# Designing a minibinder against a DUF930 domain

How can a small helical protein cover an oily surface while satisfying the charged and polar groups around it? That was the problem posed by this site on the DUF930 domain-containing protein from Starkeya sp. ORNL1, where leucines and methionines lie among acids, amides and hydroxyls. Every structure and binding outcome here was computed, and none was measured.

Target sequence: MIRPSVMLSARNLASASSRQARLAMRTLSDDTRIEQLCGLEAMEQVHAWRHELQPDRLVAYAMGEPKTITGGIEADGAAFRNHSSWYRIRFRCELTPDREKVATFAFAVGDPIPRDEWEEHGLPAVH

Starting binder, 93 residues: MDLKEIKERLKAIIKELAEVSDDVDEDLEEMVEDADGGDIFEILAALDRIIKRELSKPGLSKKDRKKLRKIKRELFDLVQFALRDALYGDDDD

Predicted starting complex, target first:
């Protein structure tokens, strides 16, 4: 797994222009906030890893439900969309104690998911 | 700031949820119509709470549980879309 030292979603959420997103995160339940923050981090880290990838959706439960861990989640069956294609991704994500931002993140990008498997995993071909 | 798309998807989720939950306030669709960006997240959070409460009820039928899980995933996707729009969409024009 790749283990970045900089949490990109936390940095983006800290900016003054992200006030609405920060307030929104506070309204979400803890489990929803964890999944949403970890998904945002995954998409940012994939892009940072390979700039030609521009993920715009992350589905943590595509090929199995994520597992709850202390302070976060571990997703072994997640997928992200890059343009019109879906890719496998595994990640482990932990939040700060106050559950407001990602503290640690580790991930591995897998193979593209064949198009004939998308419907089985609930992966839409379009938005 | 694609508030129109968010509102349309939100109204659809409200209609689906109302078929399996009595906790959906009849005023919710009007609240969506009049909502600004901040209101949208309050409504999304409220729906998330309703779905979780319904999924935790004893005696929930298999059919209703399956429908609620589908709605939960649709709501999750919409929340992600709205958050990304709030984070990245306004360095726009």
């Amino acid at each position: 797994m790749i283990r970045p030292s900089v949490m990109l979603s936390a940095r983006n959420l800290a900016s003054a222009s992200s006030r609405q997103a920060r307030l929104a995160m506070r309204t979400l339940s803890d489990d929803t906030r964890i999944e949403q923050l970890c998904g945002l981090e995954a998409m940012e880290q994939v892009h940072a890893w390979r700039h030609e990838l521009q993920p715009d959706r992350l589905v943590a439960y595509a090929m199995g439900e994520p597992k709850t861990i202390t302070g976060g989640i571990e997703a072994d069956g997640a997928a992200f969309r890059n343009h019109s294609s879906w890719y496998r991704i595994r990640f482990r994500c932990e939040l700060t104690p106050d559950r407001e931002k990602v503290a640690t993140f580790a991930f591995a990008v897998g193979d593209p998911i064949p198009r004939d498997e998308w419907e089985e995993h609930g992966l839409p071909a379009v938005h | 700031m694609d508030l129109k798309e968010i509102k349309e998807r939100l109204k659809a989720i409200i209609k689906e949820l109302a078929e399996v939950s009595d906790d959906v306030d009849e005023d919710l669709e009007e609240m969506v119509e009049d909502a600004d960006g901040g209101d949208i997240f309050e409504i999304l959070a409220a729906l998330d709470r309703i779905i979780k409460r319904e999924l935790s009820k004893p005696g929930l039928s298999k059919k209703d549980r399956k429908k609620l899980r589908k709605i939960k995933r649709e709501l999750f996707d919409l929340v992600q879309f709205a958050l990304r729009d709030a984070l990245y969409g306004d360095d726009d024009d």

The binder met the target through its third helix (around positions 38–52) and its fourth (around 69–88). Each mutant was compared with the parent sequence, the best design up to that point. Residues belong to the binder unless marked as the target's.

1. The first mutant combined F41D, R49Q, F76Y and A86Y. F41 had rested on target Q20 and A24, R49 near T27, F76 on E35 and Q36, and A86 on A21. The mutant was inferior by the score. D41 and Y76 hydrogen-bonded to target Q20 and T32, but these bonds may not have offset lost packing at 41 and K52's lost hydrogen bonds.

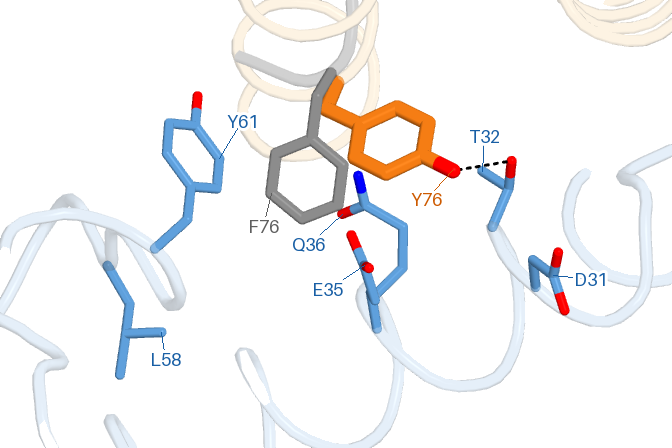
F76Y near target T32, E35 and Q36, with the old side chain gray, the new one orange and target residues blue. Only one of the repeated predictions is pictured each time, with dashes for its possible hydrogen bonds; the description keeps to bonds found in a majority of the models.

2. G38D and E42N changed residues that grazed target Q20 and T27, while V79I enlarged one lying on target L28 and Q36. These mutations were predicted to boost binding, and the mutant became the parent sequence. D38 hydrogen-bonded to target Q20, and I79 kept valine's partners, perhaps filling the space more fully.

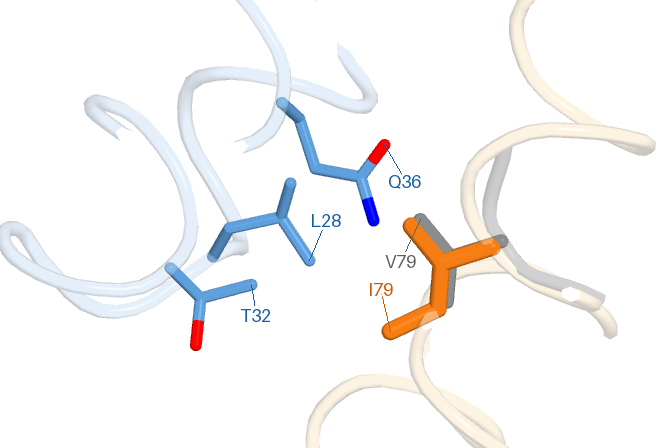
V79I beside target L28, T32 and Q36.

3. Next came I14L, away from the interface, with R73H and F76Q, where the old residues lay on target Y61 and on E35 and Q36, respectively. Predicted binding was about unchanged, so the parent stayed. H73 and Q76 hydrogen-bonded to target E65 and E35, but D38 lost its bond, suggesting an even trade.

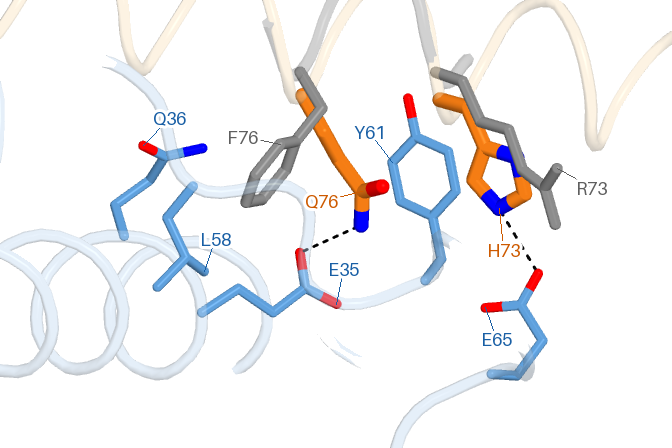
F76Q and R73H with target E35, Q36, Y61 and E65.

4. R49Q and R73H were joined by R84V. R84 had lain across target L40, M43 and D56, hydrogen-bonding to the backbone of P55 and D56. By the model, this mutant was less likely to bind. Valine scarcely reached the hydrophobic pair and could not make those bonds, the likeliest cost.

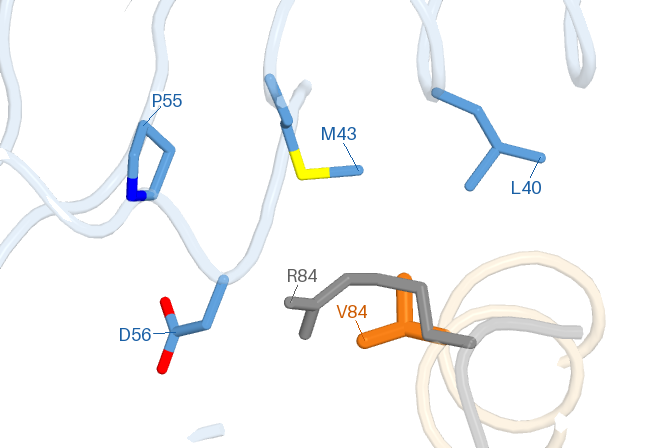
R84V facing target L40, M43, P55 and D56.

5. A45S, R73Q, R84F and Y88T included changes to A45, which touched target T27, and Y88, which hydrogen-bonded to target N12 and E44. Predicted binding fell sharply. F84 still covered target L40 and M43, but both 84 and 88 lost their hydrogen bonds, suggesting that hydrophobic contact alone was insufficient there.

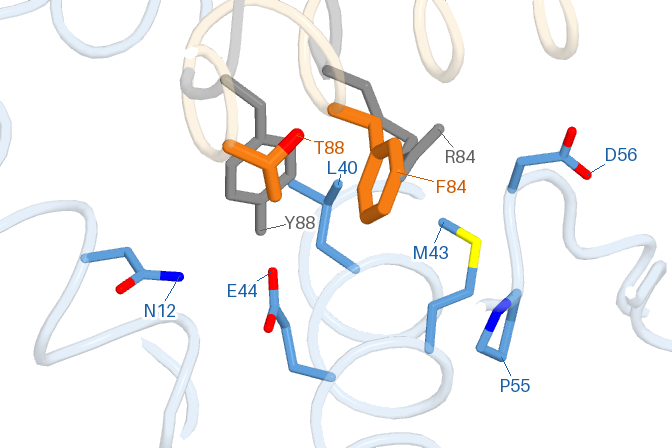
R84F and Y88T with target N12, L40, M43, E44 and D56.

6. I43V, outside the interface, accompanied R49H, R73H and F76R, at positions bordering target T27, Y61 and E35. The score was essentially level. R76 formed a salt bridge with target E35 and H49 bonded to the target T27 backbone, but K52's lost hydrogen bonds may have cancelled the gains.

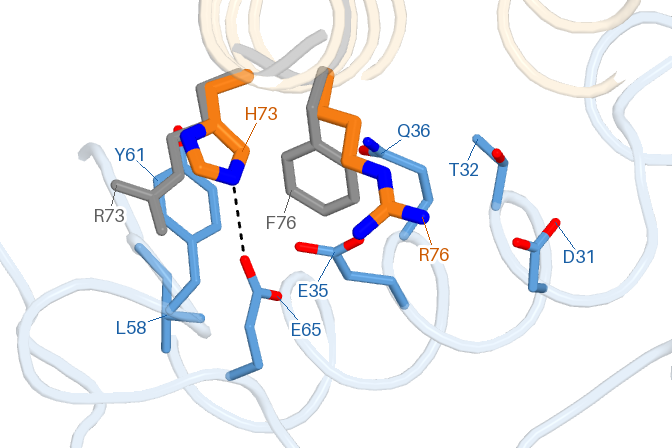
F76R and R73H near target E35, Y61 and E65.

7. M1E, L87K and Y88K placed charges at both ends of the chain. M1 had brushed target Q20, and L87 had nestled among target L13, A21 and L40. The mutant was far less likely to bind, by the model. K87 shifted toward target N12 and A16, and K88 found no steady partner. The hydrophobic patch probably disfavored a charge.

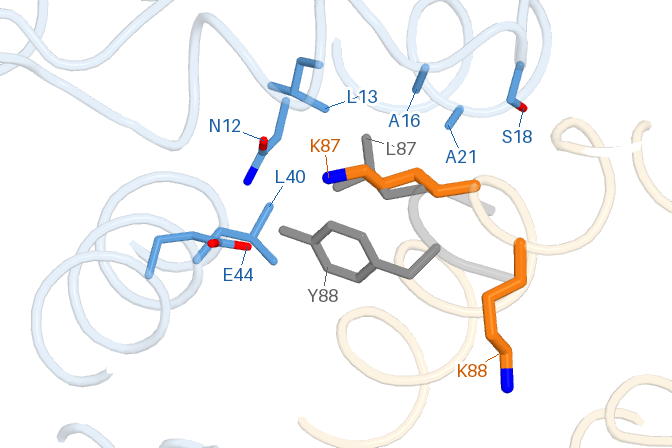
L87K and Y88K near target N12, L13, A16 and E44.

8. K52E, R73P and Q80E replaced a salt bridge to target D31, a contact with Y61, and a glutamine that touched M43 and bonded to the L58 backbone. The result was greatly inferior by the score, and the model could not place the binder reliably. Charge repulsion, a proline-distorted helix or a buried acid could each have been responsible.

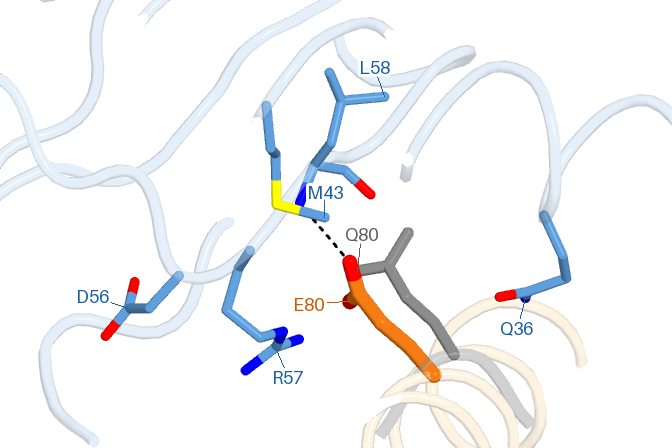
Q80E with target Q36, M43 and L58.

9. F41L, R49Q and F76Q replaced the rings lying on target Q20/A24 and E35/Q36, and the arginine skimming T27. The model judged this mutant more likely to bind, and it became the parent. L41 retained target A24, Q49 bonded to the T27 backbone, and Q76 bonded to E35. Both glutamines had appeared separately without a gain, so the combination may have mattered.

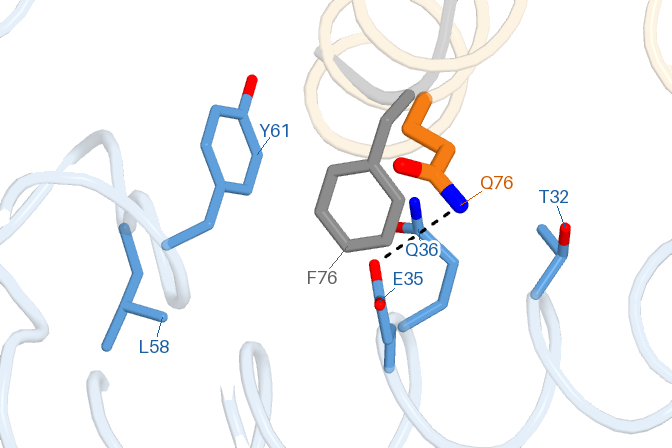
F76Q beside target T32, E35 and Q36.

10. D48H, R73Y and D77Y put rings in place of charges. D48 had hydrogen-bonded to target S29 and T32, R73 now paired with target E35 and E65, and D77 with R57. The mutations were predicted to diminish binding greatly. The tyrosines reached target H121 and H127, but their salt bridges vanished and H48 kept only the T32 bond, apparently a poor exchange.

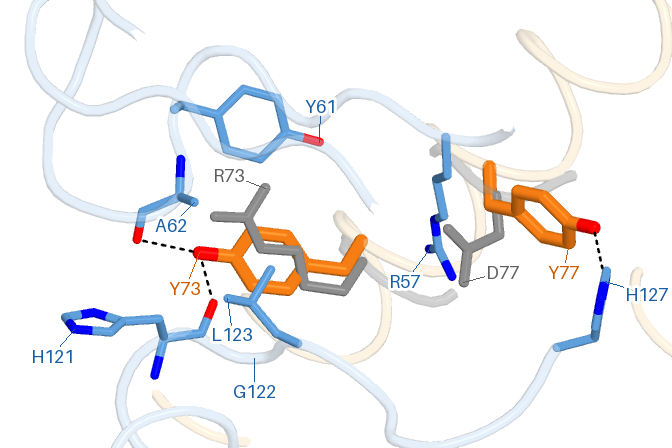
R73Y and D77Y near target R57, Y61, H121 and H127, with the old binder laid onto the new pose.

11. Q49L and Y88R, at hydrogen-bonding positions, came with L83Y, whose leucine sat on target A21, M25 and Q36. This mutant proved inferior by the score. Y83 moved toward target A24 and L28, L49 lost the backbone bond, and R88 made no lasting contact. Even a positive charge seemed unable to replace tyrosine near target E44.

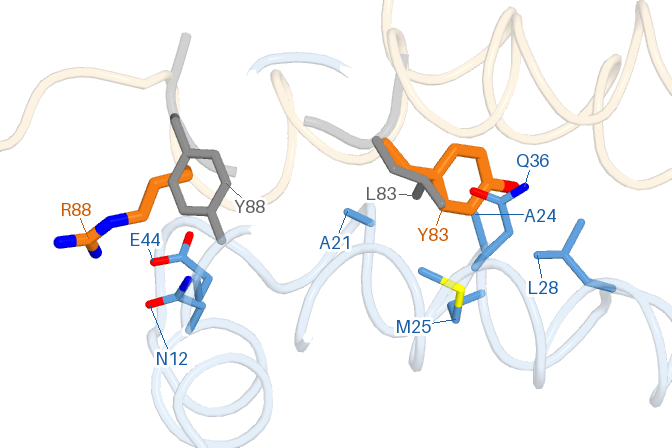
L83Y and Y88R with target N12, A21, M25, L28 and E44.

12. A45S, D48E, Q76I and L87F altered residues touching target T27, S29, E35 and L13, respectively. A steep drop in binding was predicted. E48 kept its hydrogen bonds but approached the negatively charged target D31, and I76 lost the E35 bond. F87 touched more residues than leucine had, which did not ensure a better fit.

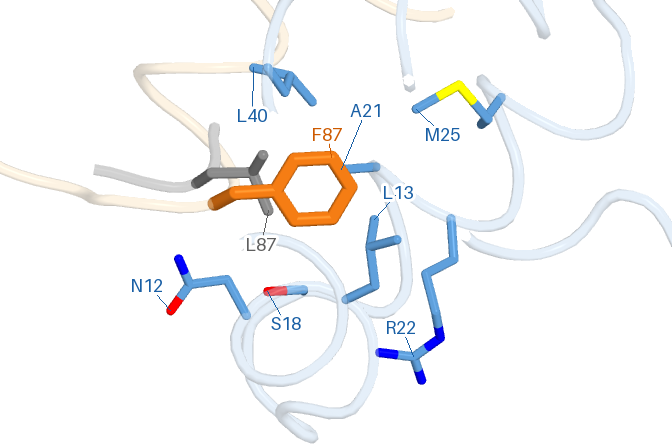
L87F among target L13, A21, R22, M25 and L40.

13. R73H was paired with L87V and Y88E, changing the residues that held target L13, A21 and L40, and N12 and E44. Binding became less likely, by the model. Neither V87 nor E88 kept a steady contact. Valine was probably too short, and glutamate may have been repelled by target E44.

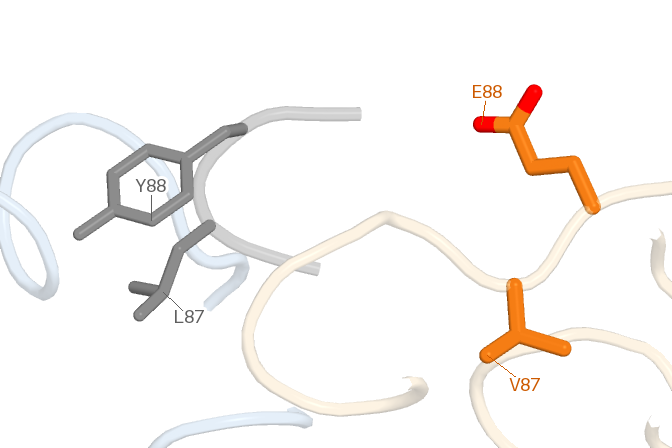
L87V and Y88E, with the old binder laid onto the new pose and no target residue near enough to draw.

14. L47I and F81I changed residues without steady target contacts, alongside R73H, by target Y61, and L87I, on the L13 patch. The mutant was superior by the score and became the parent. I87 kept all of leucine's partners, H73 bonded to target E65, and I81 leaned on target R57, although D77 lost its salt bridge there. The new packing may have helped, but no mutation was tested alone.

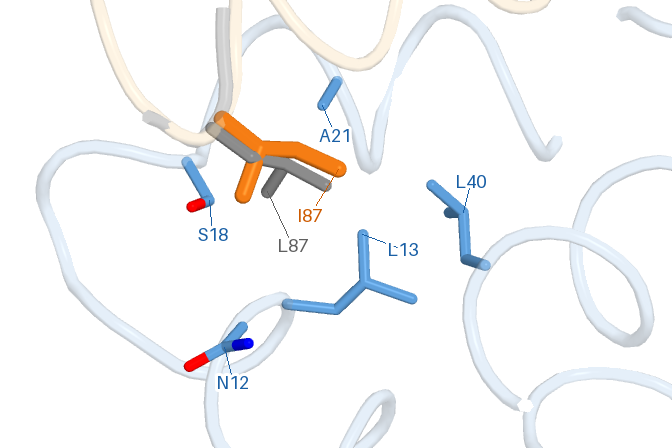
L87I against target L13, A21 and L40.

15. D38S, D48E and I81Y changed residues against target Q20, S29/T32 and R57. The model rated binding much less likely. Y81 left target R57 for a hydrogen bond to the target's R81, and E48 again came close to target D31. Its extra methylene plausibly pushed like charges together.

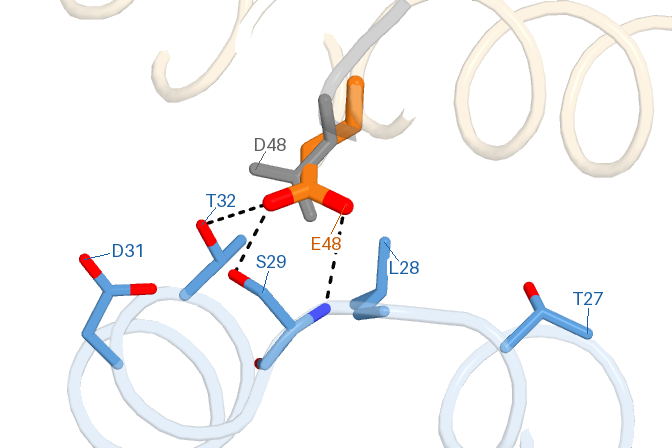
D48E beside target S29, D31 and T32.

16. D38R, L41K, D48N and R69D altered charges beside target Q20, A24, S29 and E65. By the score, the mutant was far inferior. N48 held target T32 but lost S29, and neighboring contacts from Q49, K52 and K72 disappeared. Aspartate may have organized this region, though the other mutations clouded that inference.

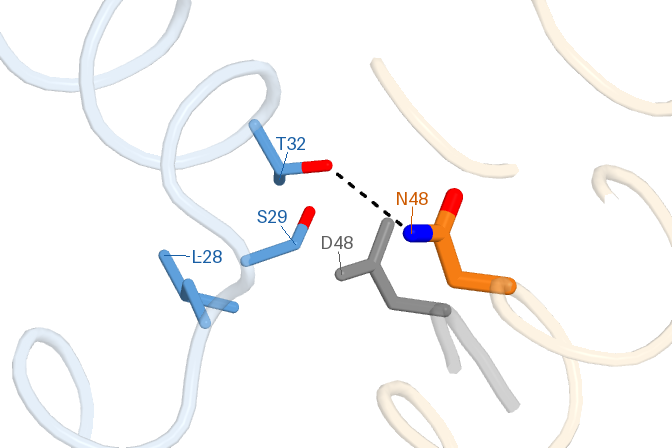
D48N with target L28, S29 and T32.

17. K72Q, Q76E and I81V replaced a lysine paired with target D31, a glutamine whose backbone bonded to Q36, and the isoleucine on R57. They were predicted to diminish binding. The salt bridge disappeared, V81 hardly reached target R57, and E76 sat near target E35, probably adding repulsion.

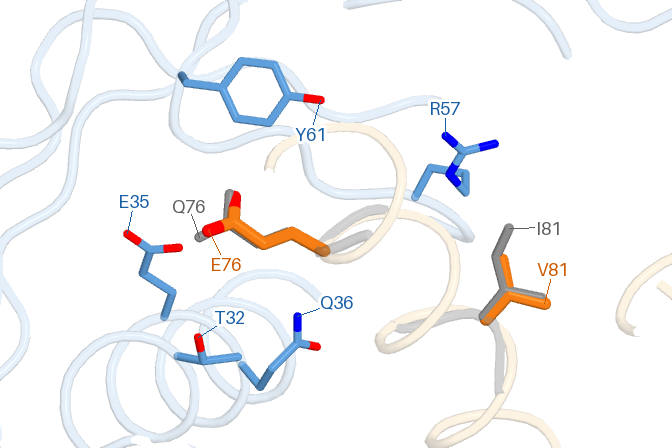
Q76E and I81V near target E35, Q36 and R57.

18. E5Q, at a residue grazing target H127, was combined with Q76N, beside target Q36, and I79K, where isoleucine lay on target L28 and Q36. Predicted binding dropped steeply, and no dependable arrangement of the complex emerged. Burying lysine against a leucine was a plausible but untested cause.

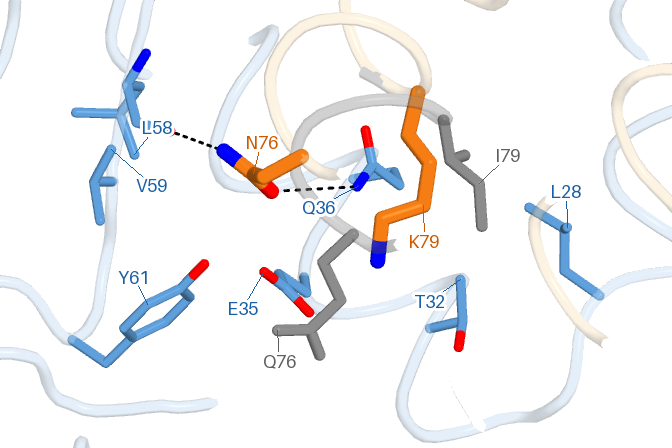
Q76N and I79K with target L28, E35 and Q36.

Mutant 14 was the best overall, far superior to the start by the score and with a confidently predicted interface. It carried G38D, F41L, E42N, L47I, R49Q, R73H, F76Q, V79I, F81I and L87I.

Final sequence: MDLKEIKERLKAIIKELAEVSDDVDEDLEEMVEDADGDDILNILAAIDQIIKRELSKPGLSKKDRKKLRKIKHELQDLIQIALRDAIYGDDDD

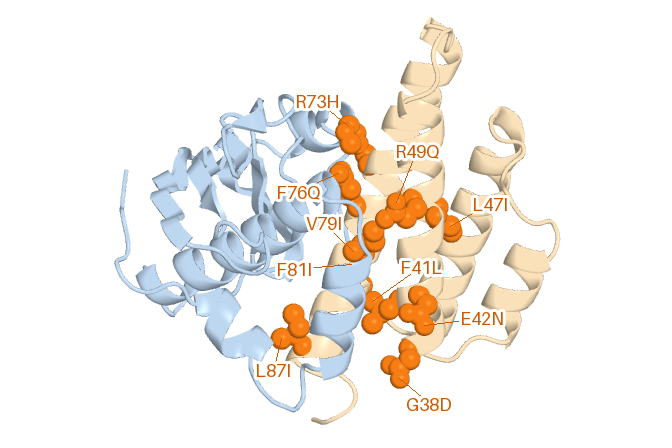
The final complex, with the target pale blue, the binder pale orange and side chains that differ from the start as orange spheres.

Because mutations always came in groups, the lessons for single positions remain inferences. The predictions favored medium-sized aliphatic side chains on the target's hydrophobic surface: I79 on target L28, L83 on A21 and M25, and isoleucine or leucine at 87 on L13, A21 and L40. Around these they favored well-matched polar groups: D48 for target S29 and T32, K72 for D31, Q80 for the L58 backbone, R84 across M43 and D56, and Y88 for N12 and E44. Positions 49, 73 and 76 were more tolerant, ending as glutamine, histidine and glutamine.

The predictions argued against lysine at 79 or 87, aromatic rings at 83 or 87, valine at 87, and acids close to target D31, E35 or E44. Every mutant that replaced D48, R84 or Y88 was predicted to bind less well.